# Reading the interface between a minibinder and SsgA

Our target is the sporulation and cell division protein SsgA: MSVVEQYARAHIVSDAVIPEDAAVPVMLRYDPDADPRSVRVALPGPHEWTVARSLLEQGLRAPTAGGDVRVWPCGRVQAVVEFHSAQGVSVVQFESKALLRFLRRTYMATAPVSH

Our starting binder has 83 residues: QSIEDYEAYDADGNLVVKGSKLVAKSVKANATFYIKMPGRTVPVRMEAEDGPMEPPFDEPLSSAEARNILRLILLIRKLLERQ

Modelled complex:
Amino acid sequence: MSVVEQYARAHIVSDAVIPEDAAVPVMLRYDPDADPRSVRVALPGPHEWTVARSLLEQGLRAPTAGGDVRVWPCGRVQAVVEFHSAQGVSVVQFESKALLRFLRRTYMATAPVSH
Amino acid sequence: QSIEDYEAYDADGNLVVKGSKLVAKSVKANATFYIKMPGRTVPVRMEAEDGPMEPPFDEPLSSAEARNILRLILLIRKLLERQ
């Protein structure tokens, strides 16, 4: 089975007085040989989370929580992923299409090879 | 566009957030807030301090609009957590 990697443009949303508006690259990674049920989400710096693939799928349709992660749609074309930790909550905004494309690729990567 | 054009009101019409500033001292949990923004007002249901957002969207939000609404939501959550 093949590893799937995709960079997605996202915004880290904060209540800071001077909010940062620039998009950051987020690495989405699926390694079915290591863990077929989870994806890795890596923000810039040392920040990486493991997220159940089903949580992303369900959260793109309706607010869904699992462990330290919450996913919910924000409008028709945006999605929000919240990462909860002892240091607080990281709120990351994605285009829904980017997450949907990644999920589709993870399923295509496990499909049988045609003969 | 600018966060300074955004405001959030409670269900009674009281200003809660203006731009990046919390104005209210307290808010009700499990309540609807109204986000006033250029061109429209968007209702947002807040269930508990960490509950999911349930906005009624008939039209897509731009990336910038969604981001500014999220900033106001984070301020309201901060107020709910302090109470």

The site spans several target strands and their neighbouring loops. A binder helix lies across the target's hydrophobic V13, W72, V80 and V91, with acidic D15 and E82 alongside, while a binder loop runs past the target's P63, R70 and R76.

Every structure and binding change here is a computed prediction, not an observation. We compare each mutant with the template, our best design so far.

## Mutant 1

With G to D at position 51 and R to Q at position 67, predicted affinity falls sharply. In the template, the loop's G51 grazes target R70, while the helix's R67 hydrogen-bonds to target H11 and Q93. Glutamine shortens that side chain, but the mutant cannot be placed reliably, so neither mutation can be singled out.

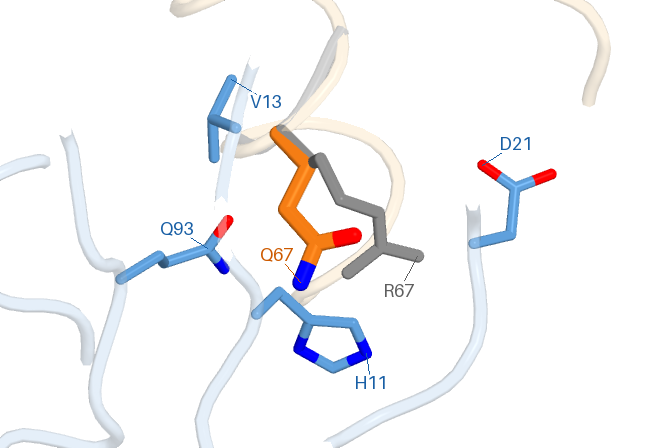
R to Q at position 67, overlaid on the template's pose near target H11, V13, D21 and Q93, with the old side chain gray, the new orange and target residues blue. Here and below, any dashes link polar atoms that lie close in one sampled model; the text follows the consensus of the predictions, so the two can differ.

## Mutant 2

The mutant with L to Q at position 74 has far lower predicted affinity. The helix's leucine rests against target V13, S14 and V91, whereas glutamine yields no dependable pose. A polar amide probably suits this greasy patch poorly.

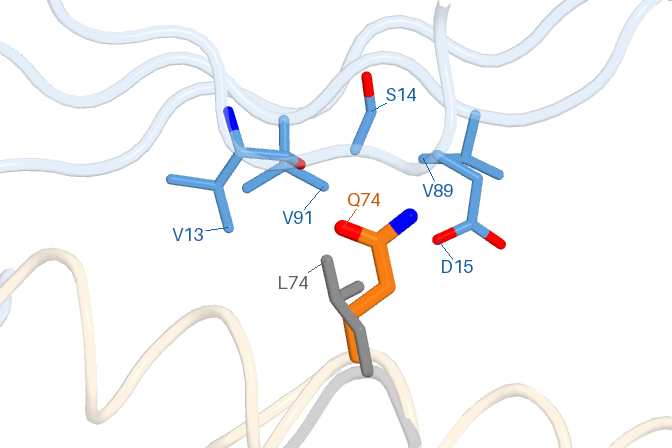
L to Q at position 74, beside target V13, S14 and V91.

## Mutant 3

For G to Y at position 51 with L to Y at position 74, predicted affinity drops below the template's. Tyrosine may be too bulky where leucine meets target V13 and V91, though two mutations and an uncertain pose leave that open.

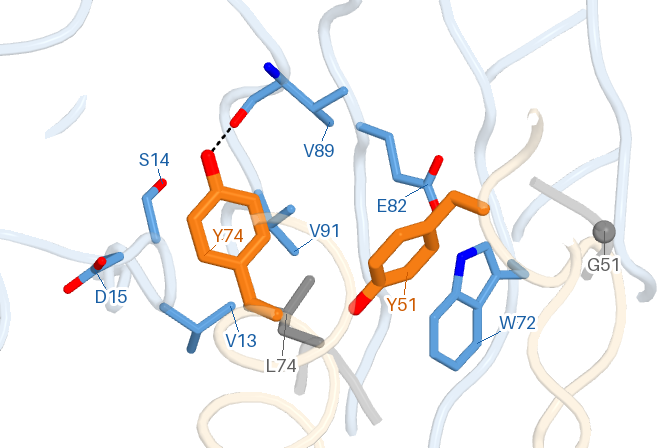
L to Y at position 74 and G to Y at position 51, with target V13, W72 and V91.

## Mutant 4

With G to M at position 51 and M to S at position 53, predicted affinity rises. Where glycine offers little, M51 reaches target P63, T64, A65 and R70. Position 53 gives up target W72, which binder P56 now meets. The new packing may outweigh the losses, including binder S63's side-chain hydrogen bond to target Q93. Both mutations enter the template.

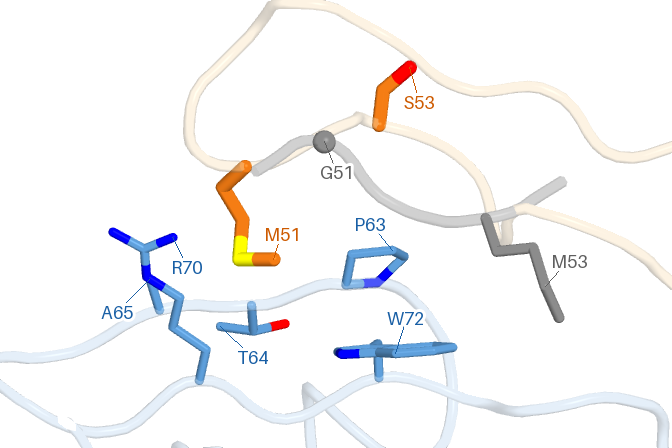
G to M at position 51 and M to S at position 53 near target P63, R70 and W72, with the old binder overlaid on the new pose.

## Mutant 5

The mutant with F to A at position 57 and E to Q at position 59 has much weaker predicted binding. In the template's loop, F57 covers target C74 and G75, while E59 makes little contact. Losing the ring could explain this, but we have no trustworthy pose to check.

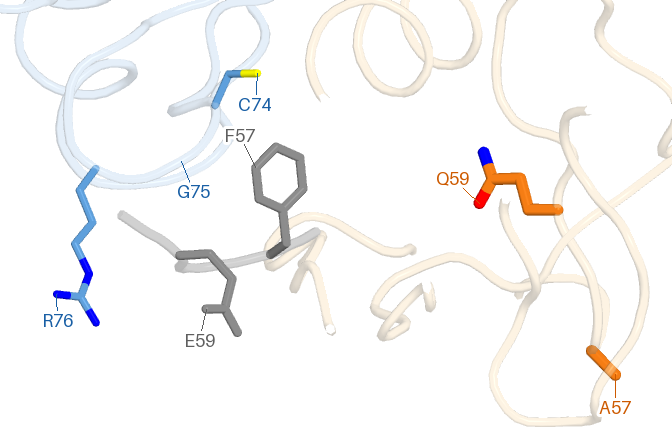
F to A at position 57 and E to Q at position 59, overlaid on the template's pose near target C74, G75 and R76.

## Mutant 6

For D to R at position 58 with R to E at position 77, predicted affinity falls far below the template's. Binder D58 pairs with target R76, and binder R77 with target E82. Both reversals plausibly turn attraction into repulsion, and no clear pose emerges.

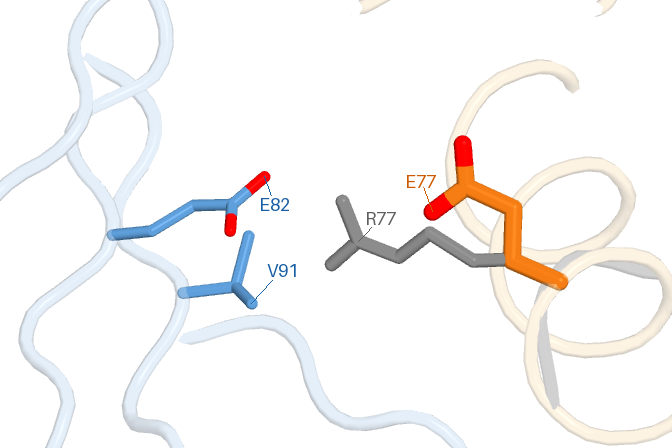
R to E at position 77, overlaid on the template's pose near target E82 and V91.

## Mutant 7

With L to I at position 70, predicted affinity rises sharply. This helix position keeps target V13, W72 and V80 and adds C74 and Q93. Isoleucine branches closer to the backbone, which apparently fits better. Binder L61 also gains target C74 and G75, although binder D58 loses its salt bridge. This becomes our template.

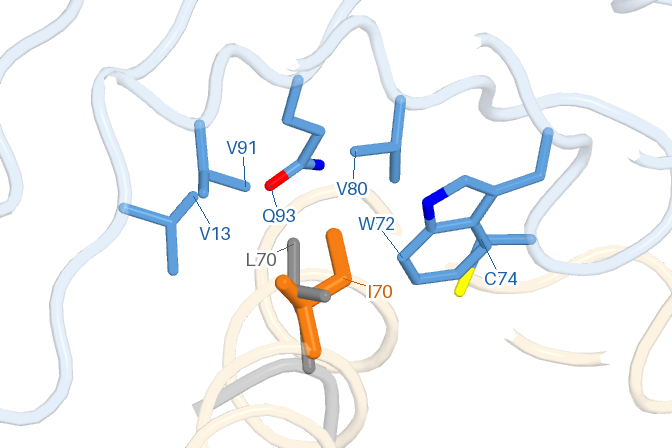
L to I at position 70, among target V13, W72, C74, V80 and Q93.

## Mutant 8

The mutant with L to I at position 61 and A to M at position 66 loses predicted affinity. Loop position 61 leaves target C74 and G75, while helix position 66 trades target Q78 for C74. Perhaps the larger methionine displaces the loop.

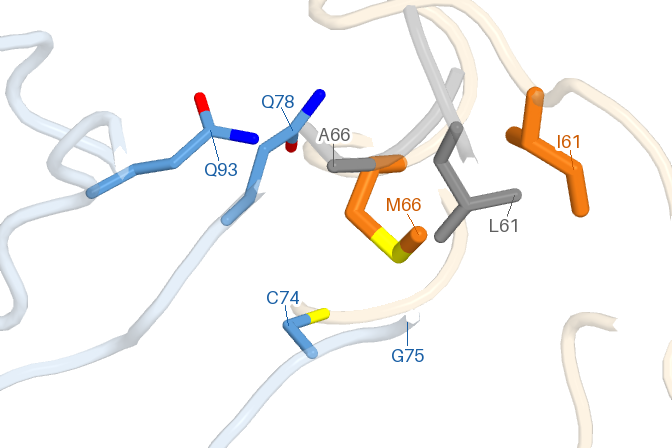
A to M at position 66 and L to I at position 61, near target C74, G75 and Q78.

## Mutant 9

For S to A at position 53 with P to T at position 56, predicted affinity stays about level. Position 53 still only brushes target P63, and position 56 lets go of target C74, suggesting that this loop contact is dispensable. We keep the template.

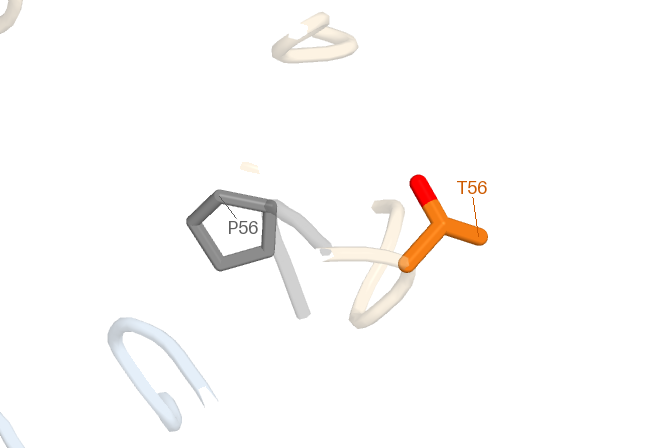
P to T at position 56, with the old binder overlaid on the new pose and no target residue close enough to draw.

## Mutant 10

With S to Y at position 53 and I to L at position 70, predicted affinity falls steeply. Tyrosine gains target P63, and leucine keeps isoleucine's partners, but binder I73 and L74 lose target W72 and V91, respectively. Mutant 7 makes leucine's shape the likelier cause.

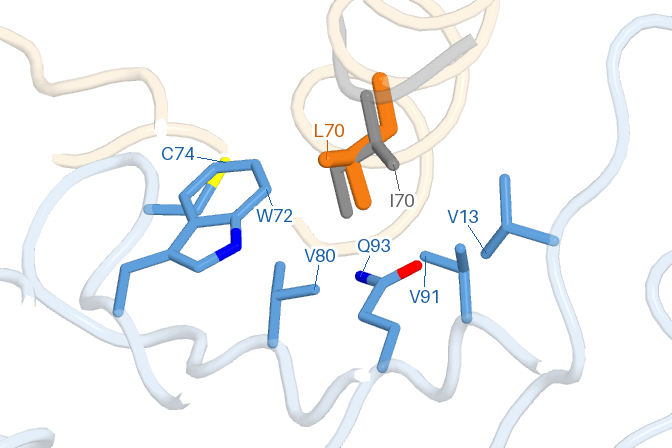
I to L at position 70, among target V13, W72, C74 and V80.

## Mutant 11

The mutant with P to W at position 52 and I to Y at position 70 has greatly reduced predicted affinity. Position 52 stays against target W72. Tyrosine leaves target C74 and Q93 for V91 and a hydrogen bond to E82, so its ring may be too long for isoleucine's niche.

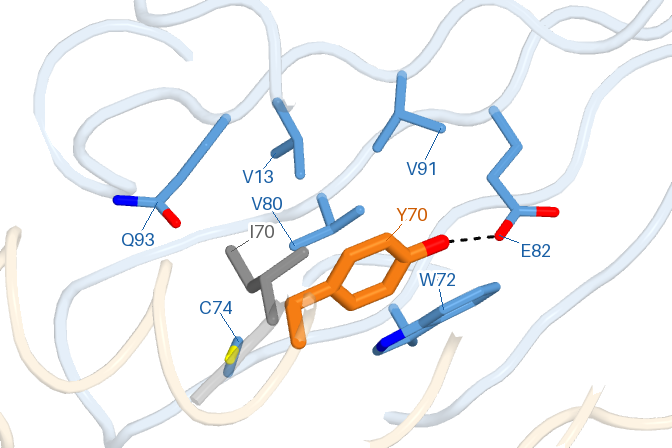
I to Y at position 70, near target W72, C74, E82 and V91.

## Mutant 12

For P to I at position 55 with F to M at position 57, predicted affinity rises above the template's. Position 55 moves from target P73 onto W72 and C74, while position 57 stays marginal. Extra hydrophobic packing is a plausible reason, though the mutations are not separated. We carry both forward.

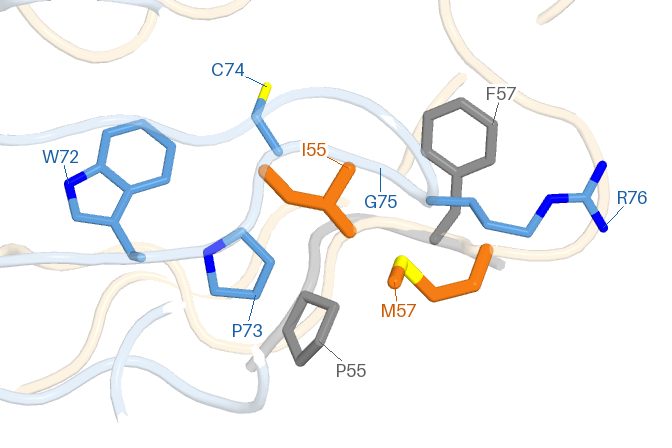
P to I at position 55 and F to M at position 57 near target W72, C74 and G75, with the old binder overlaid on the new pose.

## Mutant 13

With M to V at position 51 and P to M at position 60, predicted affinity falls. Valine keeps target R70 but loses P63, T64 and W72, presumably for lack of reach. Position 60 adds target R76 to V77, apparently without compensating.

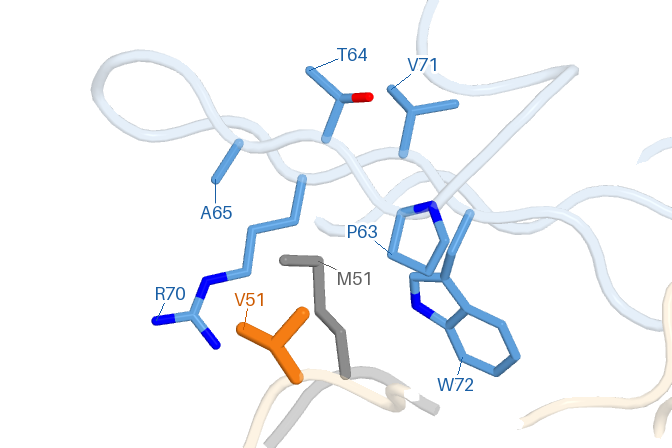
M to V at position 51, near target P63, T64, R70 and W72.

## Mutant 14

The mutant with R to H at position 77 has far weaker predicted binding. Arginine forms a salt bridge with target E82, despite the positive target R70 nearby. Histidine, shorter and mostly neutral, probably cannot replace it, and the pose becomes uncertain.

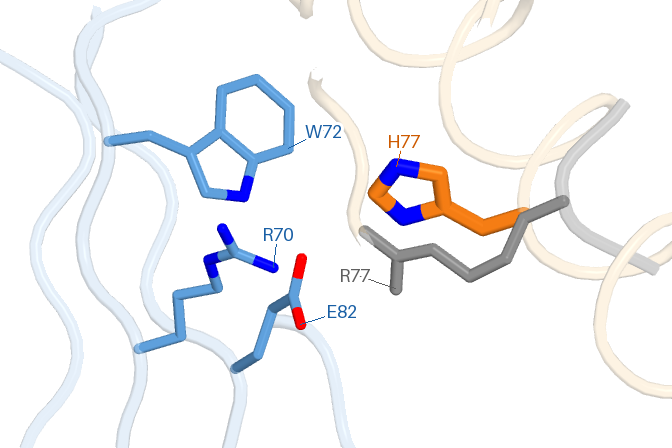
R to H at position 77, near target R70, W72 and E82.

## Mutant 15

For E to Q at position 49 with K to R at position 78, predicted affinity roughly matches the template's. Position 49 bonds to target R70 through its backbone, which glutamine preserves. Arginine retains the salt bridge to target D15 and adds a hydrogen bond to its backbone. Neither mutation is kept.

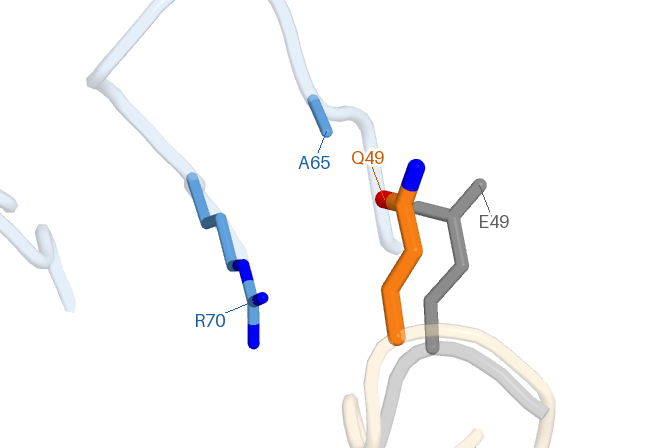
E to Q at position 49, beside target A65 and R70.

## Mutant 16

With R to T at position 67 and R to L at position 77, predicted affinity drops sharply. Position 67 loses target H11, V13 and D21, position 77 loses target E82, and the binder sits differently. The long, charged arginines may help orient the helix.

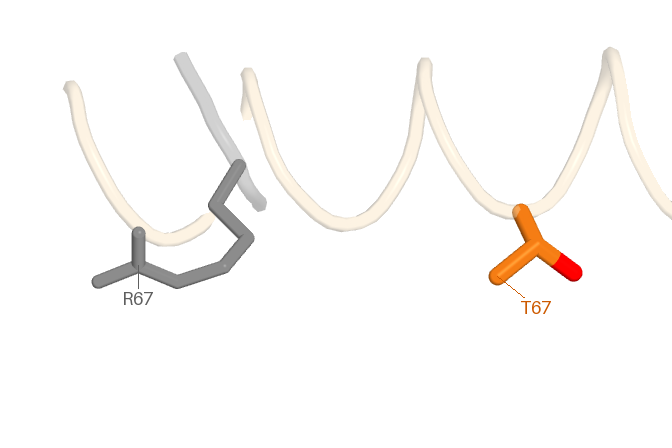
R to T at position 67, with the old binder overlaid on the new pose and no target residue close enough to draw.

## Mutant 17

The mutant with S to Y at position 62 and K to Y at position 78 has lower predicted affinity. Position 62 still skims target Q78, but position 78 loses its salt bridge to target D15. Binder L74 and L75 also lose packing, hinting that the charge pair steadies this end of the helix.

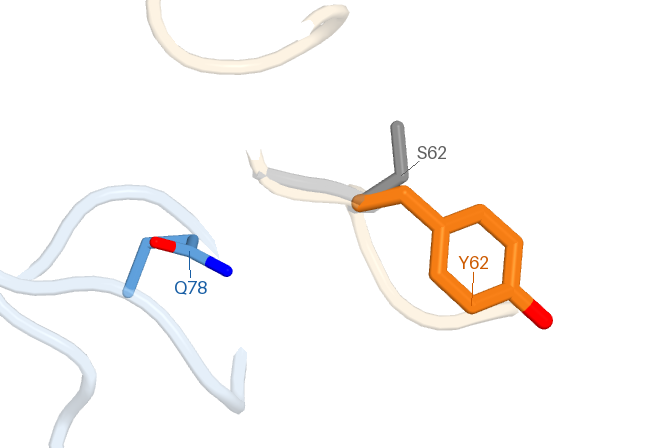
S to Y at position 62, beside target Q78.

## Mutant 18

For D to G at position 50 with M to V at position 57, predicted affinity improves on the template's. Glycine gives up a faint contact with target R70, while valine settles against target G75 and R76, which methionine only grazes. Loop flexibility, compact packing or both may help. Both mutations join the template.

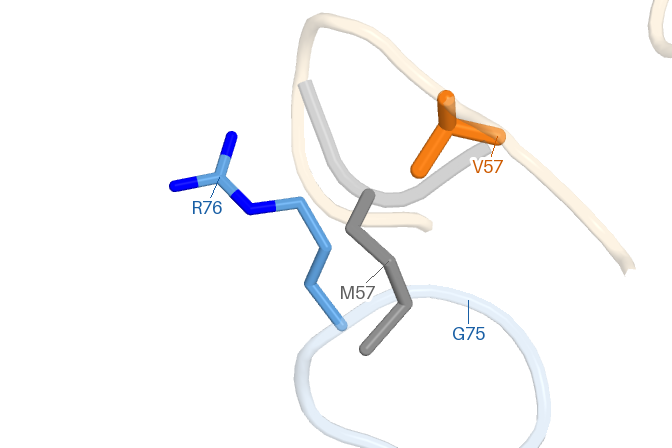
M to V at position 57 near target G75 and R76, with the old binder overlaid on the new pose.

## Mutant 19

With R to M at position 67 and I to L at position 70, predicted affinity falls steeply. Methionine touches target H11 but loses arginine's hydrogen bond to it, and leucine trades target C74 and Q93 for V91. Both losses may contribute, and the template stands.

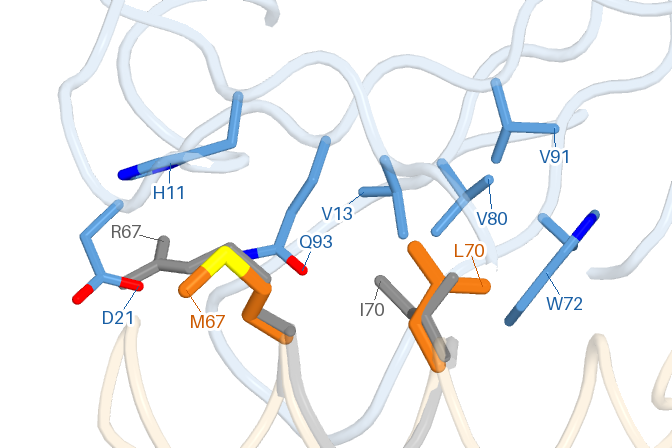
I to L at position 70 and R to M at position 67, near target H11, V13, W72 and Q93.

## What SsgA wants from a binder

Our best design is mutant 18, predicted to bind far better than the start: QSIEDYEAYDADGNLVVKGSKLVAKSVKANATFYIKMPGRTVPVRMEAEGMPSEIPVDEPLSSAEARNIIRLILLIRKLLERQ

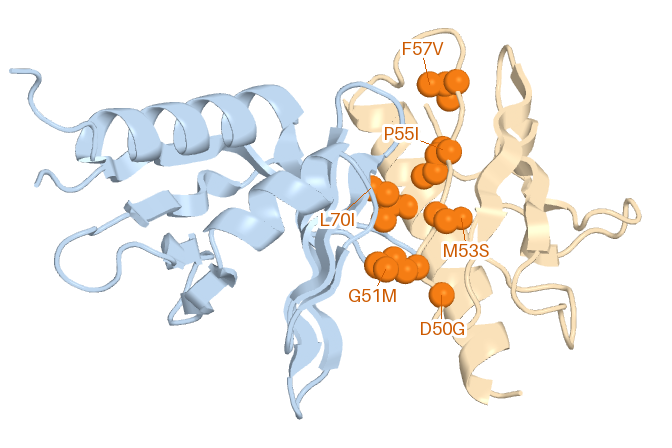
The final complex, with the target pale blue, the binder pale orange and side chains that differ from the start as orange spheres.

The predictions favor a helix with aliphatic side chains at its centre: I70 against target V13, W72 and V80, and L74 against target V13 and V91. Around them, they favor long, positive side chains: R67 at target H11, R77 at target E82, and lysine or arginine at position 78 for target D15. The evidence is clearest at binder positions 70, 74 and 77, each changed alone.

In the binder's loop, paired mutations point more tentatively to a long M51 across target P63, R70 and W72, and branched I55 and V57 along the target stretch from W72 to R76.

On the binder, the predictions argue against leucine or tyrosine at 70, polar or bulky replacements at 74, and removing the positive charges that flank this hydrophobic centre.